Designing a minibinder against RimM

The site on the ribosome maturation factor RimM from Bacillota poses a mixed chemical problem: hydrophobic side chains lie among exposed backbone groups and charged residues. A binder has to cover the greasy parts without leaving polar groups short of partners. All structures and binding effects here are computed, and none is a laboratory measurement.

Target sequence: MEYIAVAEVLNTHGIKGCLKMRPLTDNIERFDEDICYYLGDKKVKVTIQNYRMYKGFLYIDFEEFNDINEVLGFKKQYLYIDEKDRYELKDGSFYIDDLIGLKAYFNGEYIGDLVDVISIYSNDVYVIKNDEKEFMIPAVKEFIKKIDLENGLIDVVIIEGM

Starting binder: SPFDLKNIDLSREEYRELRDRFLEEAKKAKAAGDYDKAAELIGEALLVKYIFKHPLKDPDDERVQKFLRVSEIFADALAEELKEQ

This is the structural model for those sequences.
Amino acid sequence: MEYIAVAEVLNTHGIKGCLKMRPLTDNIERFDEDICYYLGDKKVKVTIQNYRMYKGFLYIDFEEFNDINEVLGFKKQYLYIDEKDRYELKDGSFYIDDLIGLKAYFNGEYIGDLVDVISIYSNDVYVIKNDEKEFMIPAVKEFIKKIDLENGLIDVVIIEGM
Amino acid sequence: SPFDLKNIDLSREEYRELRDRFLEEAKKAKAAGDYDKAAELIGEALLVKYIFKHPLKDPDDERVQKFLRVSEIFADALAEELKEQ
Repeated sequence: MEYIAVAEVLNTHGIKGCLKMRPLTDNIERFDEDICYYLGDKKVKVTIQNYRMYKGFLYIDFEEFNDINEVLGFKKQYLYIDEKDRYELKDGSFYIDDLIGLKAYFNGEYIGDLVDVISIYSNDVYVIKNDEKEFMIPAVKEFIKKIDLENGLIDVVIIEGM
Repeated sequence: SPFDLKNIDLSREEYRELRDRFLEEAKKAKAAGDYDKAAELIGEALLVKYIFKHPLKDPDDERVQKFLRVSEIFADALAEELKEQ
């Protein structure tokens, strides 16, 4: 099993076992995934109960802990996932982190930047936003024509309702 | 819709329970060849995640109504993909 660090533990927060962390991924929604997480040098298996972002820091409560004394030992250590649990798209797959910031085009016209992905495993909706509009595009073959990570582009189809 | 608007402020536990139930039922529907139902249930799981991430102050919020429409568009397109496999 290969571990990938996804957050750095900076300190404890409060008295109930919350950890203040620096995220090591651009996509904080990764922490919504119902996968196994591993905490610290000993890779203790943990389950995220809640998380939130505040002033650029990630705060996580874990189901396994409810007292600060249980988490003091994790300072300056990391929260990990198994490499096999990296977030992947459906067939022709891309990591979600690679999609954020792509410039979106419909019929050659720039329509905005990809700013978010609403995802349940490999079932996704892309959120594309410009200064005036926000589009929500199902990530299925009918609507996603090309993803070009090298050039930072995505070609999409938009219909009424998106 | 099987999703009741009275559940517009979901805890993480409630979100996980609803998501997993919809996905398990979708797996059963797909195995039974009911691709329209499978796709609809996957669309419901996406909607539950959207509501969990964006707690509703008003069920008539334009973004919620848009995502409801988009989840239906997703389900229709996914159903066609599943039928063509």

The 85-residue binder meets the target with three helices. Each mutant is made from the incumbent, the best design so far, and compared with it. Mutated residues always belong to the binder, and the residues they touch to the target.

1. Leucine 23 goes to lysine and isoleucine 42 to glutamate. Leu23 lies in helix 1 against Ile120 and Tyr121, and Ile42 in helix 2 against Asn123. The mutant seems, by prediction, to bind far less strongly than the incumbent. Lys23 keeps the same neighbours and Glu42 hydrogen-bonds to Asn123, but that may not repay the cost of bringing charges to a largely hydrophobic patch.

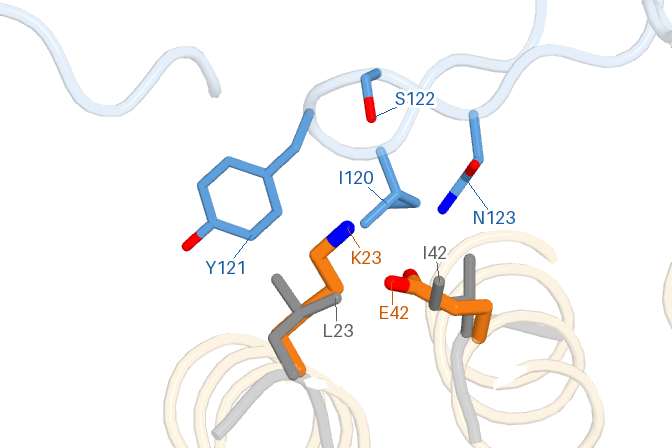
Leucine 23 to lysine and isoleucine 42 to glutamate beside Ile120, Tyr121 and Asn123, with old side chains gray, new ones orange and target residues blue. In every panel, a dashed line is a polar contact in that particular model; a bond that most other predictions lack is treated as absent in the text.

2. Lysine 49 goes to alanine and glutamate 81 to arginine. Lys49, in helix 2, lies along Ile118 to Ile120 and hydrogen-bonds to the Ser119 backbone; Glu81, in helix 3, bonds to the Lys141 backbone. The pair sharply weakens predicted affinity. Ala49 reaches only Ile120, and Arg81 merely grazes Asn123 and Val140. Both hydrogen bonds are gone, which probably contributes.

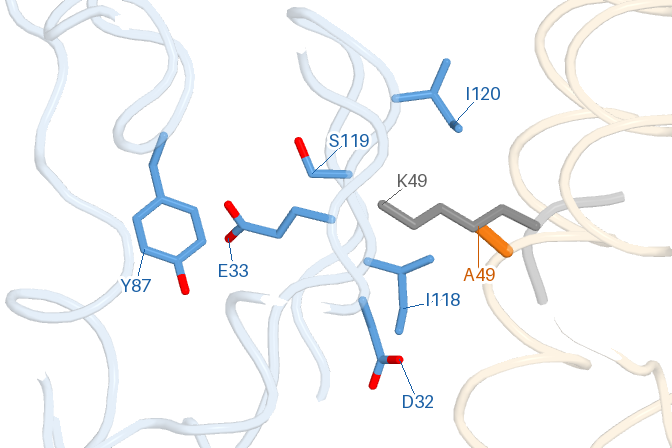
Lysine 49 to alanine near target Ile118, Ser119 and Ile120.

3. Lysine 49 goes to isoleucine, and valine 70, which sits in helix 3 against Val125, Met136 and Pro138, to leucine. With these in place, predicted binding is much weaker. No reliable binding mode emerges. Isoleucine cannot make the lysine's bond to Ser119, and leucine may crowd the valine's site.

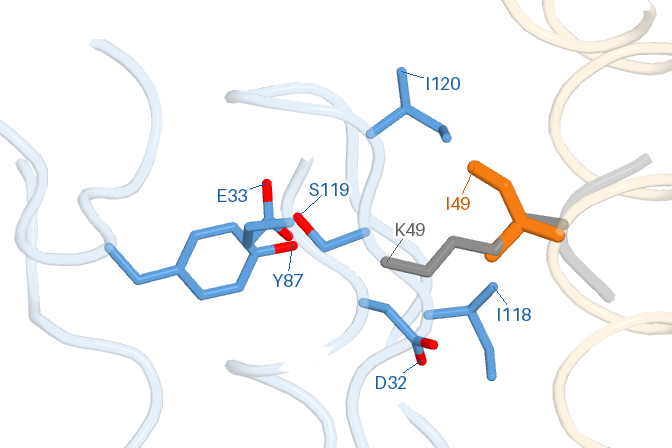
Lysine 49 to isoleucine near target Ile118 to Ile120, overlaid on the earlier design's pose.

4. Leucine 23, touching Ile120 and Tyr121, goes to alanine, as does serine 71, which has no lasting target contact in helix 3. Predicted affinity is roughly retained, and the incumbent stays. Ala23 touches only Tyr121 and Ala71 remains out of contact, suggesting that the leucine's bulk is dispensable.

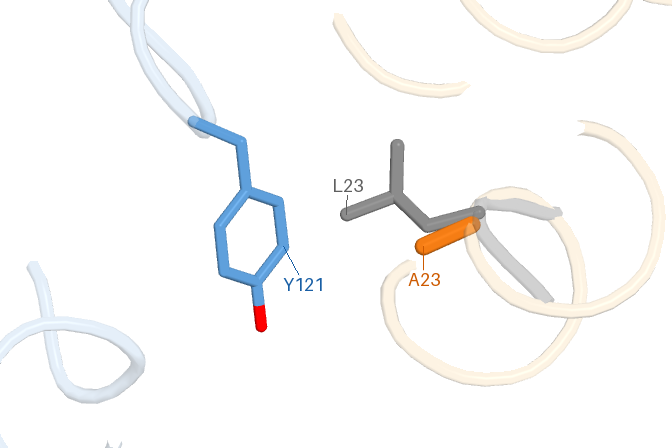
Leucine 23 to alanine beside target Tyr121, with the old binder overlaid on the new pose.

5. Isoleucine 42, beside Asn123, goes to leucine, lysine 66 to asparagine and phenylalanine 67 to leucine. In helix 3, Lys66 bonds to the backbones of Glu134 and Met162, while Phe67 covers Ile118, Val125 and Met136. This mutant is predicted to bind far less strongly. Its placement is uncertain; shorter side chains at 66 and 67 may fall short of their partners.

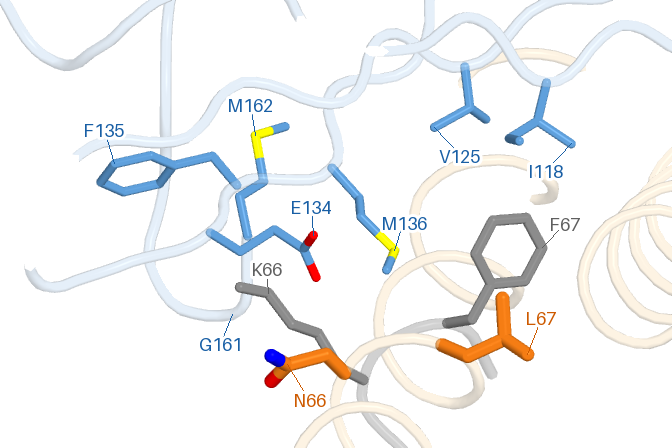
Lysine 66 to asparagine and phenylalanine 67 to leucine near target Ile118, Val125, Glu134, Met136 and Met162.

6. Lysine 27 goes to glutamate, lysine 66 to glutamine and leucine 78 to lysine. Lys27, in helix 1, makes no steady contact; Lys66 bonds to Glu134 and Met162; Leu78, in helix 3, brushes Lys90 and Asn123. The combination improves predicted affinity and becomes the incumbent. Gln66 keeps both backbone bonds, Lys78 gains a hydrogen bond to Asn123, and Glu27 stays clear. The new bond may help, but no mutation is tested alone.

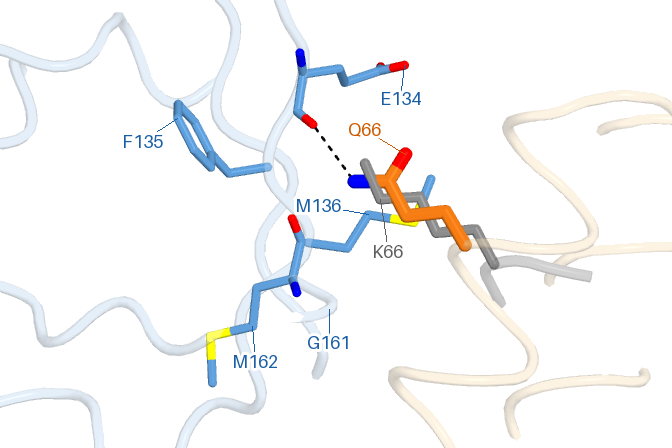
Lysine 66 to glutamine near target Glu134, Met136 and Met162.

7. Leucine 46 goes to phenylalanine and glutamate 81 to arginine. Leu46, in helix 2, nestles against Ile118, Ser119, Ile120 and Asn123; Glu81 now forms a salt bridge with Lys90. With both changes, modelled binding is far weaker. There is no dependable pose, but the ring may be too large, and arginine would face a like charge.

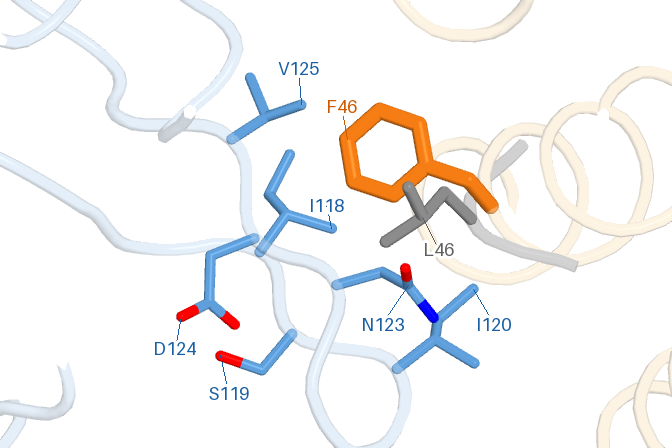
Leucine 46 to phenylalanine near target Ile118, Ile120, Asn123 and Val125.

8. Phenylalanine 52 goes to lysine, histidine 54 to isoleucine and glutamate 81 to valine. In helix 2, Phe52 has no steady partner and His54 grazes Asp116; Glu81 pairs with Lys90. Predicted affinity is greatly diminished. The complex cannot be placed with confidence. Valine cannot form the salt bridge, though the other changes might disturb the binder's own fold.

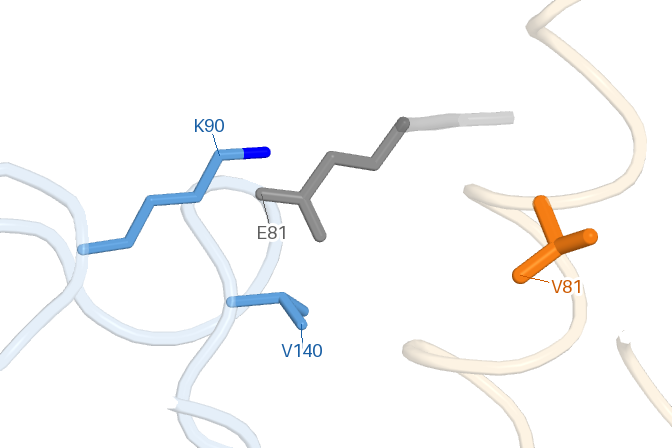
Glutamate 81 to valine near target Lys90 and Val140, overlaid on the earlier design's pose.

9. Phenylalanine 52, away from the interface, goes to leucine, and phenylalanine 74, resting on Asn123 and Pro138 from helix 3, to tyrosine. The prediction is that this mutant binds less strongly. Tyr74 keeps Pro138 and hydrogen-bonds to Asn123, Leu52 stays out of contact, and binder Leu23 loses Tyr121. The contacts offer no clear explanation.

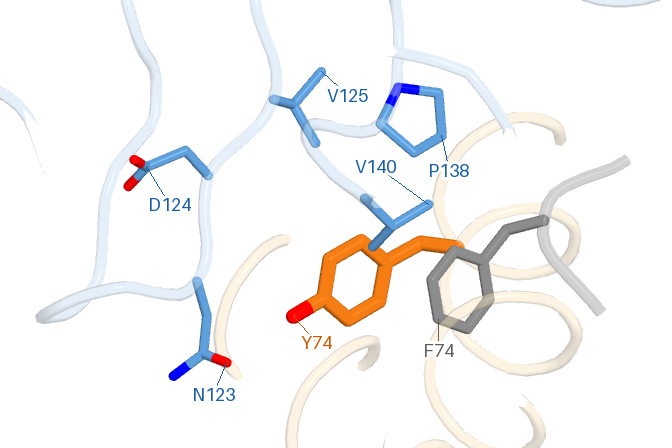
Phenylalanine 74 to tyrosine near target Asn123, Pro138 and Val140.

10. Leucine 46, against the Ile118 to Ile120 strand, goes to histidine, and glutamate 81, paired with Lys90, to arginine. These mutations greatly weaken computed affinity. No trustworthy pose results. A polar ring probably suits the isoleucines poorly, but the charge reversal could also be responsible.

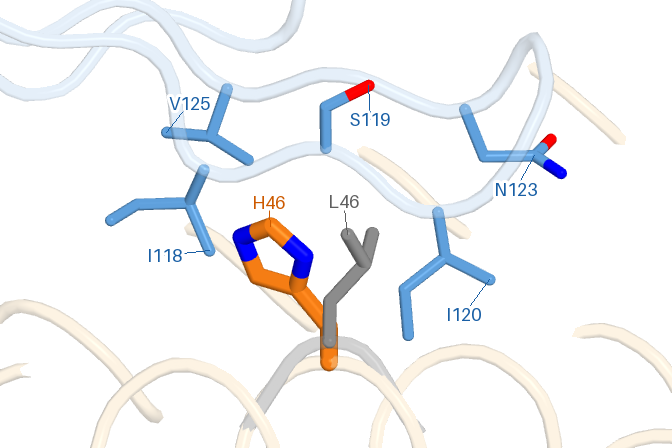
Leucine 46 to histidine near target Ile118, Ile120 and Asn123, overlaid on the earlier design's pose.

11. Leucine 23, against Ile120 and Tyr121, goes to alanine, and proline 55, a loop residue without steady target contact, to asparagine. With these in place, predicted binding is stronger, and this becomes the incumbent. Tyr121 now hydrogen-bonds to the binder's backbone at Arg19 and Ala23 and also touches Ile42. The smaller side chain plausibly lets it settle closer. Yet mutant 4 gained nothing with alanine, so Asn55, though out of contact, or the mutations from mutant 6 may matter.

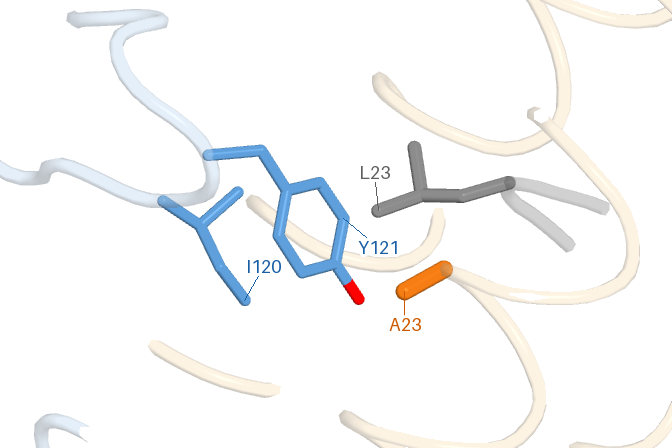
Leucine 23 to alanine beside target Ile120 and Tyr121.

12. Arginine 19 goes to valine, leucine 46 to serine and tyrosine 50 to valine. Arg19, in helix 1, lies on Ile120 and Tyr121; Leu46 now also reaches Val125; Tyr50, in helix 2, covers Ile118 and Met136. Expected affinity falls far below the incumbent's. No convincing arrangement is found, probably because shrinking all three removes too much packing.

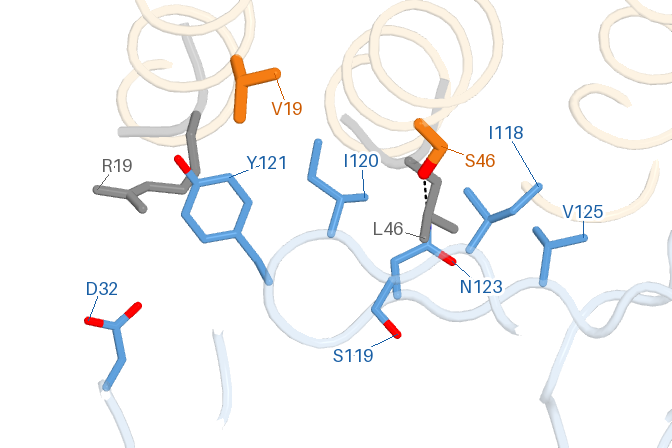
Leucine 46 to serine and arginine 19 to valine near target Ile118, Ile120, Tyr121 and Val125.

13. Alanine 23, beside Tyr121, goes to glycine; lysine 49, bonded to Ser119, to arginine; and isoleucine 73, in helix 3 against Phe143, Ile159, Gly161 and Met162, to methionine. The mutant seems, by prediction, to bind about as strongly, and the incumbent stays. Gly23 hardly reaches Tyr121 and Met73 loses Phe143. However, Arg49 trades Ser119 for the backbone of target Asp26, and binder Arg69 bonds to the Gly161 backbone. Gains and losses may cancel.

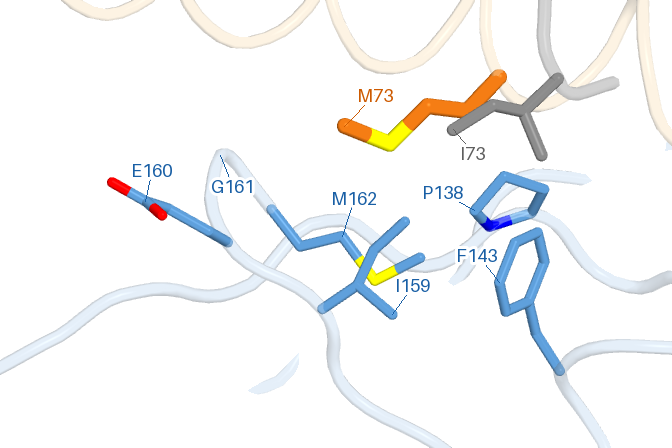
Isoleucine 73 to methionine near target Phe143, Ile159, Gly161 and Met162.

14. Tyrosine 50, on Ile118 and Met136, goes to glutamine; glutamine 66, bonded to Glu134, back to lysine; and arginine 69, grazing Gly161 from helix 3, to serine. The set sharply weakens predicted affinity. Gln50 keeps its neighbours, and Lys66 and Ser69 add bonds to the Met162 and Gly161 backbones, but Tyr121 loses its bonds to the binder's backbone while gaining one to Asp20. That rearrangement, or losing the ring at 50, may be the cost.

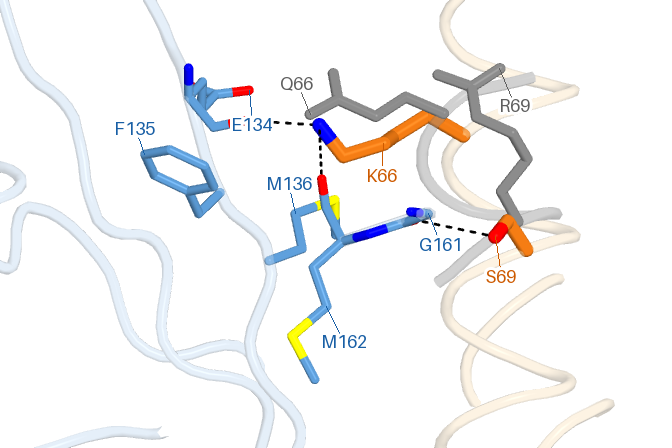
Glutamine 66 to lysine and arginine 69 to serine near target Glu134, Met136, Gly161 and Met162.

15. Leucine 46 goes to aspartate and phenylalanine 67 to leucine; both touch Ile118 and Val125. With this pair, modelled binding is far weaker. The binder shifts: Asp46 bonds to the Tyr121 backbone, Leu67 meets Ile120 and Met136, and binder Arg19 loses Ile120 and Tyr121. A carboxylate likely cannot stay in the leucine's hydrophobic site.

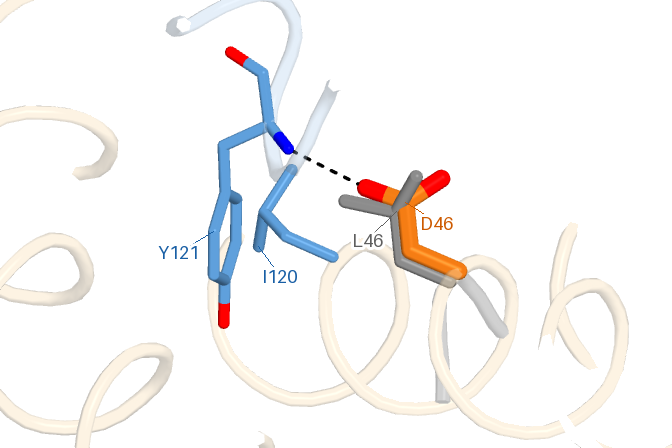
Leucine 46 to aspartate near target Ile120 and Tyr121, with the old binder overlaid on the new pose.

16. Lysine 53 goes to glutamate, isoleucine 73 to valine and glutamate 81 to lysine. Lys53, in helix 2, forms salt bridges with target Glu29 and Asp116; Ile73 spans Phe143 to Met162; Glu81 now rests on Val140. Predicted affinity is much diminished. The salt bridges vanish, Val73 keeps only Phe143, and Lys81 just brushes Lys90. Charge repulsion and thinner packing are both plausible causes.

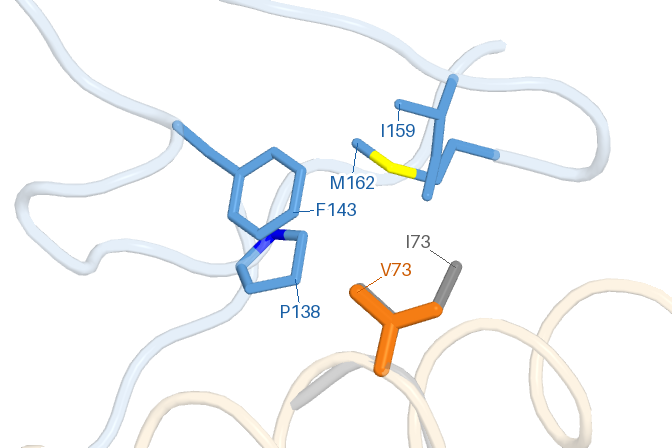
Isoleucine 73 to valine near target Phe143, Ile159 and Met162, with the old binder overlaid on the new pose.

17. Phenylalanine 22, grazing Tyr121 from helix 1, goes to tyrosine; leucine 46, against Ile118 and its neighbours, to glutamate; and lysine 53, paired with target Glu29 and Asp116, to aspartate. The mutant is predicted to bind far less strongly. The binder shifts, Glu46 bonds to the Tyr121 backbone, and Tyr22 and Asp53 have no steady partners. The resemblance to mutant 15 suggests that an acid at 46 displaces the binder.

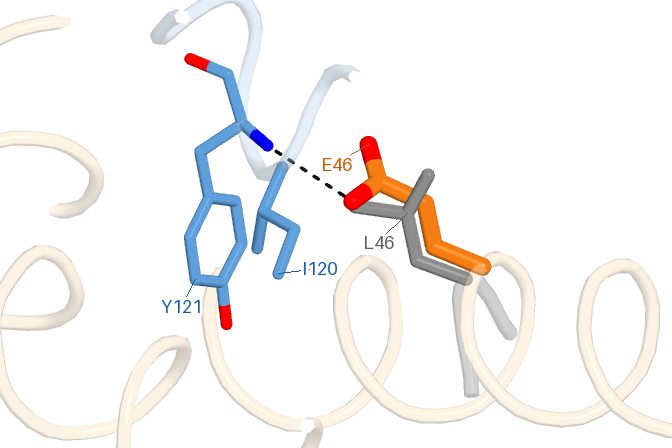
Leucine 46 to glutamate near target Ile120 and Tyr121, with the old binder overlaid on the new pose.

The best design is mutant 11, with a confidently modelled interface and far better predicted binding than the start. It carries leucine 23 to alanine, lysine 27 to glutamate, proline 55 to asparagine, lysine 66 to glutamine and leucine 78 to lysine.

Final binder: SPFDLKNIDLSREEYRELRDRFAEEAEKAKAAGDYDKAAELIGEALLVKYIFKHNLKDPDDERVQQFLRVSEIFADAKAEELKEQ

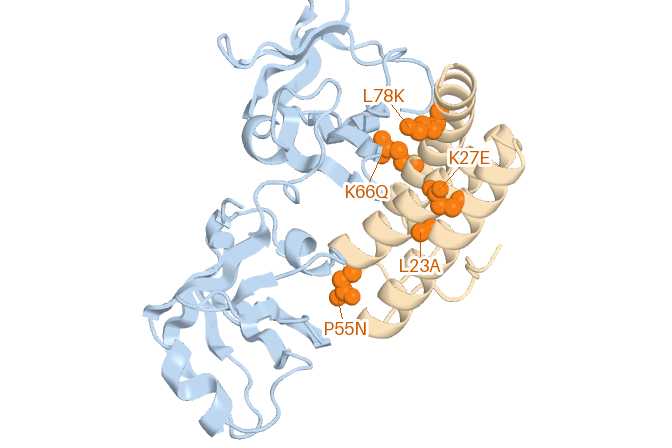
The final complex, with the target pale blue, the binder pale orange and side chains that differ from the start as orange spheres.

Every mutant combines changes, so the preferences at single positions are inferences. The predictions favor a hydrophobic centre, with binder Leu46, Tyr50, Phe67 and Val70 covering target Ile118, Ile120, Val125 and Met136. Beside it, Phe74 rests on Pro138, and a sizeable nonpolar residue at 73 reaches Ile159 and Met162. In helix 1, they favor Arg19 and a small residue at 23, leaving room for target Tyr121.

Around the rim, they favor long polar side chains on the binder: lysine or arginine at 49 and glutamine or lysine at 66 to reach target backbone, Lys53 facing the target's acids, Lys78 beside Asn123, and glutamate kept at 81. They disfavor polar, charged or aromatic replacements for Leu46, acids at 53, bases at 81, and new hydrogen bonds bought at the expense of hydrophobic packing.